# A nanobody against a VapC toxin

The target is a bacterial PIN domain ribonuclease of the VapC toxin family. The site in question spans several helices and their adjoining loops, and mixes hydrophobic side chains with charged ones.

Target sequence: MILYMDTSALVKRYFEEEMAQDTVKKCREADLMATSCVAYAEALSAIYRKAREESINSGTLSMLVDTLEAEWDGFFRIPVNDSLNSIIKTLGANYPLRGFDSIHLASALLLQSRVSEQVVFACFDEKLVSAASSEGLKIFPQH

Starting binder, a nanobody (VHH) of 113 residues: QVQLQESGGGLVQAGGSLRLSCAASGNTSNILFMGWYRQAPGKEREFVAAIHIYGSAYYADSVKGRFTISRDNAKNTVYLQMNSLKPEDTAVYYCASVLSGYWGQGTQVTVSS

Predicted structure:
């Protein structure tokens, strides 16, 4: 299966939060990890924000940034371009999604349309999970 | 609650080697990075090395090529292999859950010339 991660799931690889180890385990079970190109900026901003809020040591901050950068090349990254626009327009009509949430869901739907393997949508945002489930994607975590 | 127990510190001659161990116990289910920090007298605590639960390792520039961090997930134990030791490596070495803020008691490493 292919694991598509939005940023809420992707940051579980770096943040010691609930479901962090479960998310890393799911990633290792996948044949391919996928995300949007916007996720780099989102995850990097989240790492720096967390470092400021929690006064994280500078060496520790460098380790987190280096981890993201070393792993980024291993993700299948869906570009943000006009190929998503018709999907985003339909999603906007049907669901109250933020712009980046629409990019993530549209990217996962585009990927699913181009591959025969099951795409699992990994996300921890309730509204985005509900929309992805309504579009027929399998969800991680289940329920 | 996580408890961290270090061992393996001691006195060693310059150019020698030492292996530190850190056993973690308690609820470790949310810990992704375990690591080592060190503090010499009169200096701030500094990052030495960290390891992700699935094996990626990260090092301070001052120890790259000399120190190796490793992890045995079955034993919840992290190791620091220190080779080619120098007098400037003399410090108290602390095991830590890097982001969760749990710390060991520290173990003294002394490198004599």

Residues are numbered sequentially along each chain, not by an antibody scheme. Every structure and outcome here is a computed prediction, and none has been confirmed by experiment. Each design is compared with the working design, the best one so far. At first that is the starting nanobody, which cannot be placed reliably on the target.

## The CDR1 and CDR2 loops

If we make p.Thr28Val/p.Ile53Pro, do we lose affinity? Yes, predicted affinity falls. The binder gives up a hydroxyl in CDR1 and takes a backbone-stiffening proline in CDR2. Its position is uncertain both before and after, so contacts cannot explain the loss.

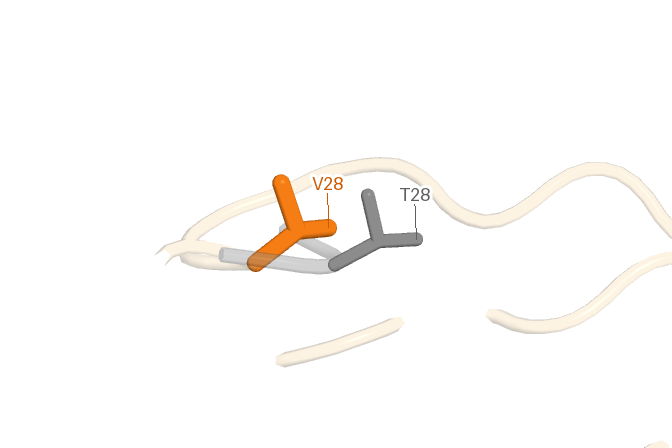
The p.Thr28Val edit, with the old side chain gray and the new one orange; target residues, blue in these close-ups, are too distant to appear here. Throughout, dashed lines are the polar contacts of just the one model drawn; the text counts only contacts that most of the models share.

Would p.Tyr58Leu strengthen how the binder grips the target? No, it weakens the predicted grip. The complex remains poorly defined, but this lone edit suggests that the ring or hydroxyl of the CDR2 tyrosine offers something leucine cannot.

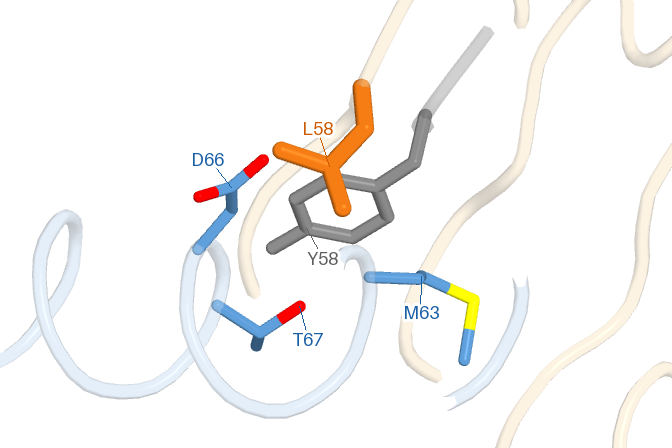
The p.Tyr58Leu edit with target Met63, Asp66 and Thr67.

After p.Asn30Ser/p.Tyr54Lys, does binding go down? Yes, it is predicted to. The edits shorten a polar side chain in CDR1 and add a positive charge to CDR2. With no trustworthy placement, we cannot tell which matters.

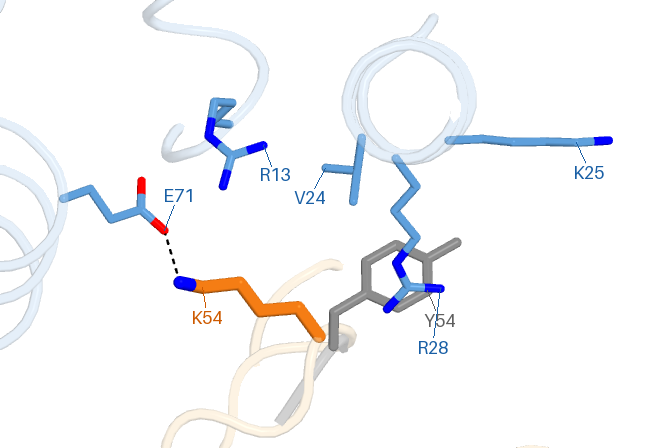
The p.Tyr54Lys edit with target Arg13, Val24, Arg28 and Glu71.

Is binding worse or better with p.Ser29Trp/p.Leu32Val/p.Ile53Val? Worse, by the prediction. CDR1 gains a bulky ring while two hydrophobic side chains shrink, and again there are no dependable contacts to interpret. The starting nanobody remains the working design.

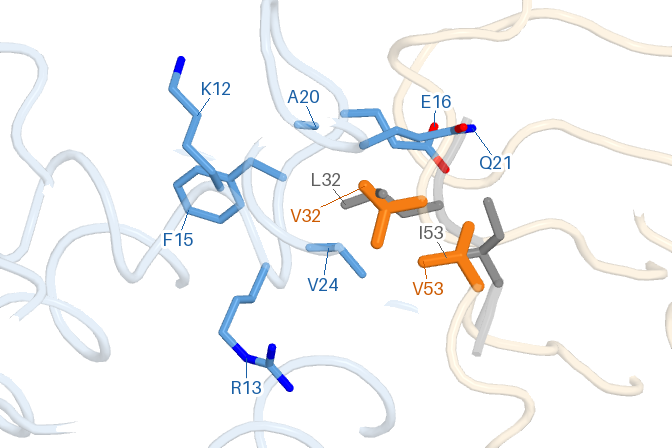
The p.Leu32Val and p.Ile53Val edits with target Arg13, Phe15, Ala20, Gln21 and Val24.

## CDR3 and the neighbouring loops

How does p.Leu32Val/p.Ser100Lys compare: better binder, worse binder or equivalent? A better binder, as modelled, and the nanobody now settles into a definite position. Its Val32, in CDR1, rests against target Tyr14, Ala20 and Gln21. Its Lys100, in CDR3, lies along target Glu16 and makes a backbone hydrogen bond to it.

A compact valine plausibly fits close to the target, and a lysine suits a loop carrying both Glu16 and Glu17. Neither can take sole credit, since they arrive together. This becomes the working design.

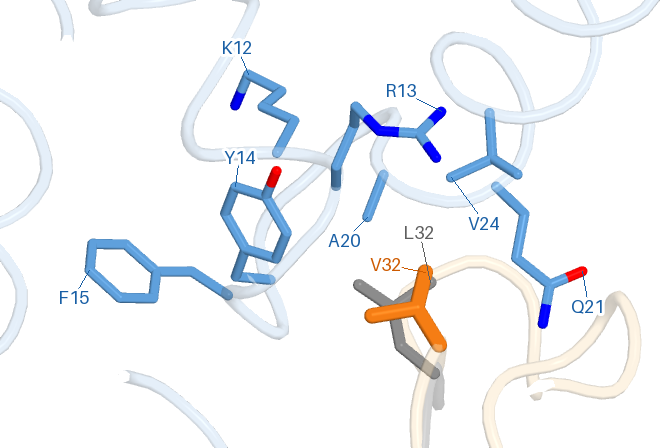
The p.Leu32Val edit with target Tyr14, Phe15, Ala20 and Gln21.

Suppose we introduce p.Asn30Gly/p.Val32Leu/p.Lys100Glu. What happens to binding? It is predicted to weaken greatly, and the defined placement disappears. Binder Asn30 had touched target Glu17, and the other two edits replace the valine and lysine just gained. A glutamate at binder position 100 may well be repelled by the target's acidic loop, though its effect cannot be separated from the others.

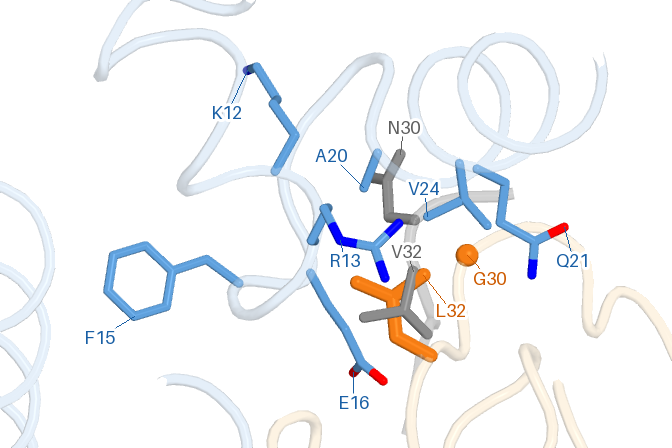
The p.Val32Leu and p.Asn30Gly edits with target Phe15, Glu16, Ala20 and Gln21.

If we make p.Ser97Leu/p.Leu99Lys in CDR3, do we lose affinity? Yes, computed affinity drops. Binder Ser97 only grazed target Glu16, and the leucine replacing it finds no lasting partner. Binder Leu99 sat among target Phe15, Glu16, Ile56 and Leu64, with a backbone hydrogen bond to Glu16; lysine keeps only the side-by-side contact with Glu16.

The binder's Lys100 also leaves target Glu16 for Glu54, and its Val32 loses target Gln21. The likely lesson is that extra positive charge near an acidic loop does not repay the loss of hydrophobic contact.

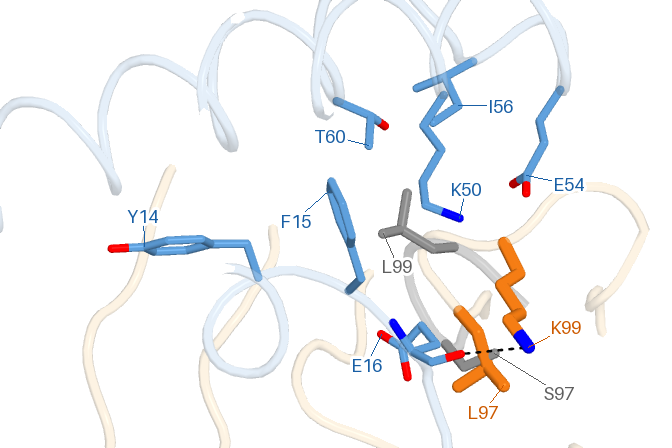
The p.Leu99Lys and p.Ser97Leu edits with target Phe15, Glu16, Glu54 and Ile56.

Would p.Thr28Gln/p.Tyr58Gln/p.Ser97His strengthen the grip? No, the predicted grip is far weaker, and the binder can no longer be placed with confidence. Its Thr28 had a backbone hydrogen bond to target Gln21, its Tyr58 lay against target Met63 and Thr67, and its Ser97 contributed little. Losing the ring is a reasonable suspect, given the earlier result at position 58, but any of the three edits could contribute.

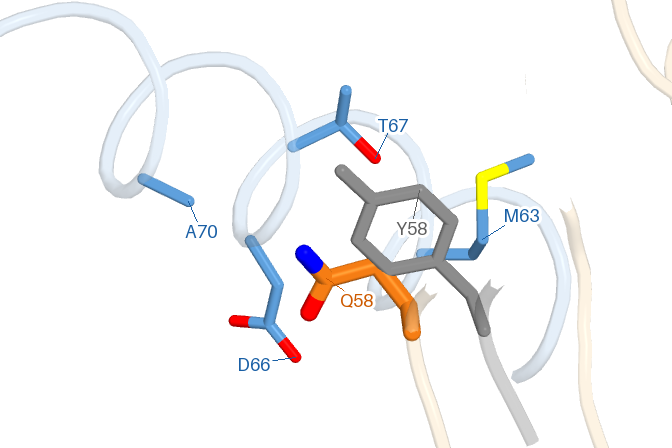
The p.Tyr58Gln edit with target Met63, Asp66 and Thr67.

## The loops facing the target's helices

After p.Tyr54Gln, does binding go down? No, it is predicted to go up. The CDR2 tyrosine leaned on target Val24 and Arg28. Glutamine gives up Arg28, keeps Val24 and adds a hydrogen bond to target Arg13. A flexible, neutral amide seems better suited to this charged patch than a large ring, and the edit joins the working design.

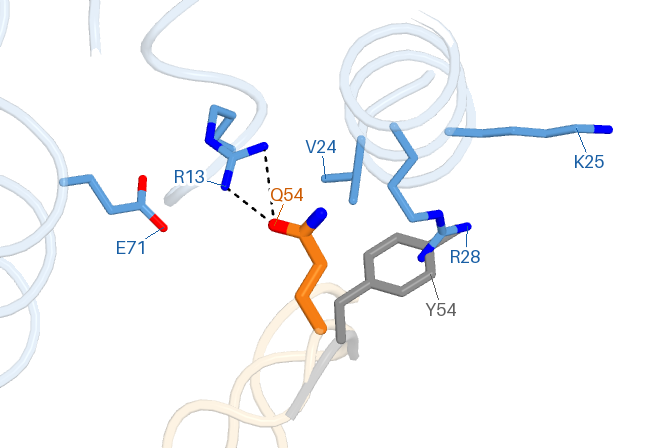
The p.Tyr54Gln edit with target Arg13, Val24, Arg28 and Glu71.

Is binding worse or better with p.Asn30Gly/p.Phe33Leu/p.His52Phe? Better in the model, and the binder shifts on the target. Its His52 touched target Val24 and hydrogen-bonded to the backbone of Arg13. Phe52 instead nestles against target Tyr14, Met63, Leu64 and Thr67, much of which binder Phe33 used to cover. The smaller Leu33 only brushes target Glu17 and Thr60, and Gly30 makes just faint contact where Asn30 rested on target Glu17.

In effect, CDR2 appears to take over a hydrophobic patch from CDR1. Binder Val32 trades target Ala20 for Phe15 and Glu17, binder Ile53 picks up Ala20, and binder Thr28 and Ile31 lose their backbone hydrogen bonds to target Gln21. All three edits are carried forward, with the credit shared.

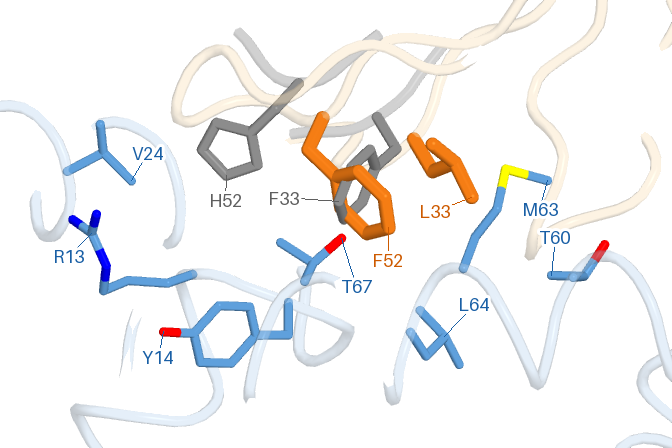
The p.His52Phe and p.Phe33Leu edits with target Tyr14, Met63, Leu64 and Thr67.

What about p.Ala57Thr/p.Val98Ile: better binder, worse binder or equivalent? A better binder, the prediction says. Binder position 57, in CDR2, has no steady partner with either side chain. In CDR3, Ile98 meets target Thr60 just as valine did, while elsewhere binder Val32 loses target Phe15. The extra carbon of isoleucine may fill space more snugly, but the contacts do not account for the gain. Both edits enter the working design.

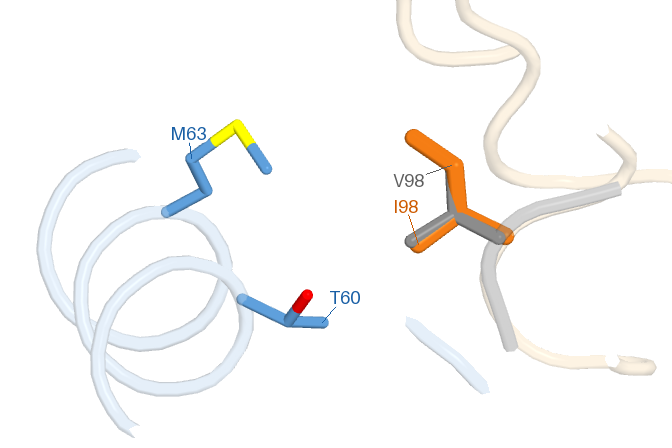
The p.Val98Ile edit with target Thr60 and Met63.

## Around CDR2

Suppose we introduce p.Gly30Tyr/p.Phe52Tyr/p.Tyr58Leu. What happens to binding? It is expected to weaken sharply, with no reliable placement left. Binder Gly30 skimmed target Glu17 and Ala20, where a ring may not fit. Tyrosine at binder position 52 brings a hydroxyl to the largely hydrophobic patch that phenylalanine occupied.

Binder Tyr58, meanwhile, lay against target Met63 and Asp66 and hydrogen-bonded to both the side chain and backbone of Thr67. Leucine has no hydroxyl for such bonds, and it was unfavorable on its own earlier. Each edit could therefore share the blame.

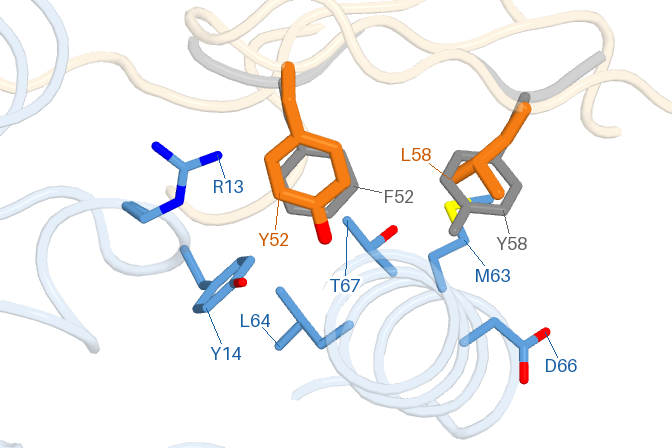
The p.Phe52Tyr and p.Tyr58Leu edits with target Tyr14, Met63, Leu64, Asp66 and Thr67.

If we make p.Ile53Phe, do we lose affinity? Yes, predicted affinity falls a long way. The isoleucine fitted against target Ala20, Gln21 and Val24. Phenylalanine leaves Ala20, reaches target Lys25 and makes a backbone hydrogen bond to target Arg28.

The binder's Thr28 and Ile31 regain their bonds to target Gln21, and its Val32 recovers target Phe15. However, Val32 loses its contact and backbone hydrogen bond with target Glu17, and binder Phe52 comes away from target Tyr14. The ring seems to push the binder out of register, and the new contacts do not compensate.

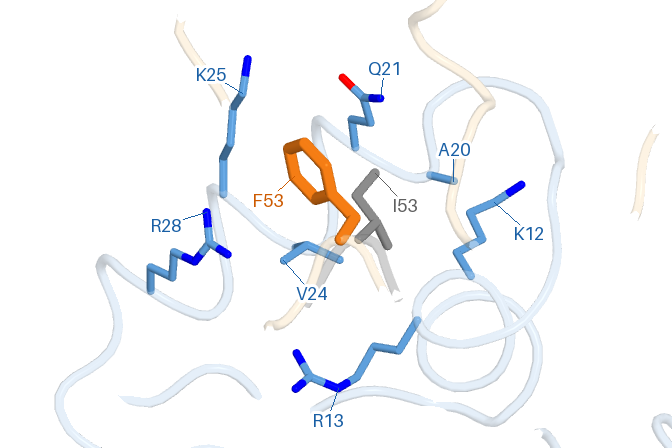
The p.Ile53Phe edit with target Ala20, Gln21, Val24, Lys25 and Arg28.

Would p.Gln54Lys strengthen the grip? No, it greatly weakens the modelled grip, and the binder's position becomes uncertain. In the working design, Gln54 lies against target Arg13 and Val24 and hydrogen-bonds to target Glu71. Lysine might seem a natural partner for that glutamate, but target Arg13 and Arg28 are nearby and probably repel it. The earlier design with lysine here also lost ground, though it carried a second edit.

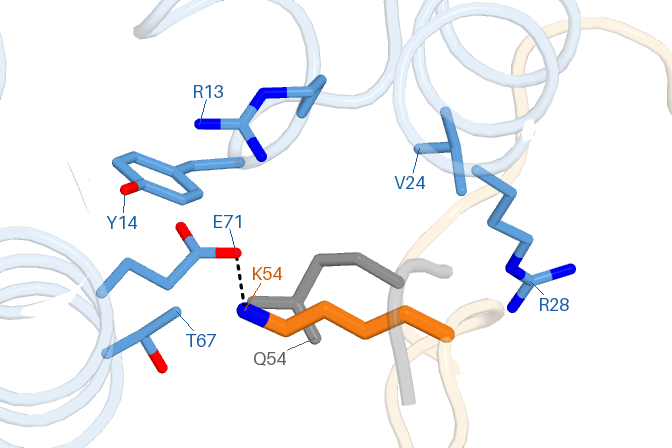
The p.Gln54Lys edit with target Arg13, Val24, Arg28 and Glu71.

After p.Ile53Leu, does binding go down? Yes, predicted binding declines, though less than with phenylalanine. Leucine keeps target Ala20, Gln21 and Val24 and adds a backbone hydrogen bond to target Arg28. Yet binder Tyr58 exchanges its hydrogen bonds to target Thr67 for one to Asp66, and binder Ala50 loses target Met63. Leucine and isoleucine are the same size, so branching probably matters, perhaps by setting how the rest of CDR2 lies.

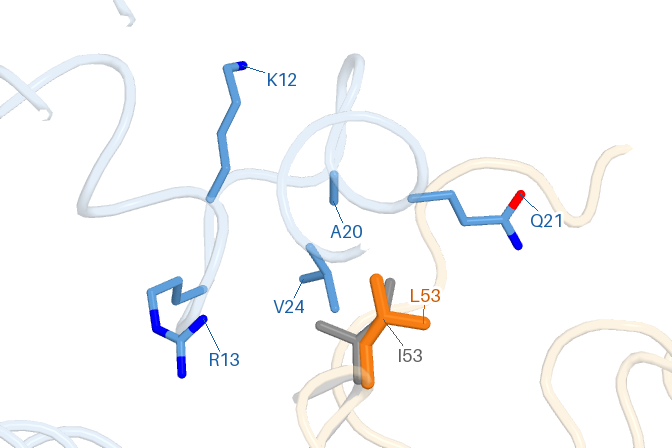
The p.Ile53Leu edit with target Ala20, Gln21 and Val24.

## The whole interface

The best design carries p.Asn30Gly/p.Leu32Val/p.Phe33Leu/p.His52Phe/p.Tyr54Gln/p.Ala57Thr/p.Val98Ile/p.Ser100Lys. It is predicted to bind far better than the starting nanobody, with a confidently modelled interface.

Final sequence: QVQLQESGGGLVQAGGSLRLSCAASGNTSGIVLMGWYRQAPGKEREFVAAIFIQGSTYYADSVKGRFTISRDNAKNTVYLQMNSLKPEDTAVYYCASILKGYWGQGTQVTVSS

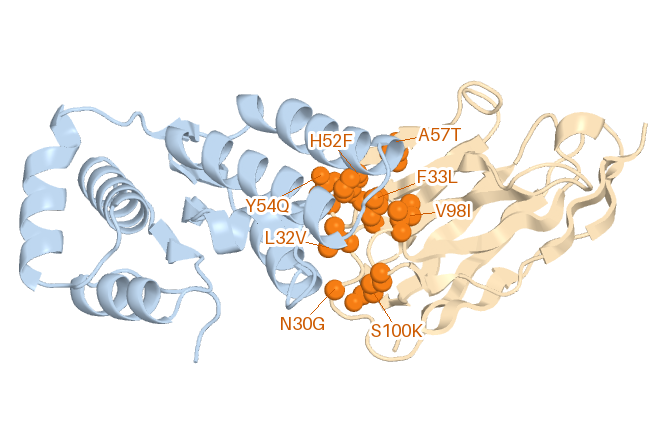
The final complex, with the target pale blue, the binder pale orange and the side chains that differ from the start as orange spheres.

What does this target want from a binder? The predictions favor hydrophobic cover for target Tyr14, Phe15, Met63 and Leu64, supplied chiefly by binder Phe52 and Leu99, with help from Phe47 and Ala50 at Met63. Beside them, binder Ile98 meets target Thr60, and binder Tyr58 offers both a ring and a hydroxyl to the helix bearing target Thr67.

Along target Ala20 to Val24, they favor isoleucine at binder position 53, with a neutral amide at 54 between target Arg13 and Glu71. At target Glu17, they favor the pairing of a compact Val32 with Lys100, which ends up forming a salt bridge there. Binder Ser29 and Asn73 add backbone hydrogen bonds to target Gln21.

The clearest things to avoid, each tested alone, are phenylalanine or leucine at binder position 53, lysine at 54 and leucine at 58. Lysine at 99, glutamate at 100 and tyrosine at 30 or 52 also look unfavorable in the predictions, though they appear only alongside other edits.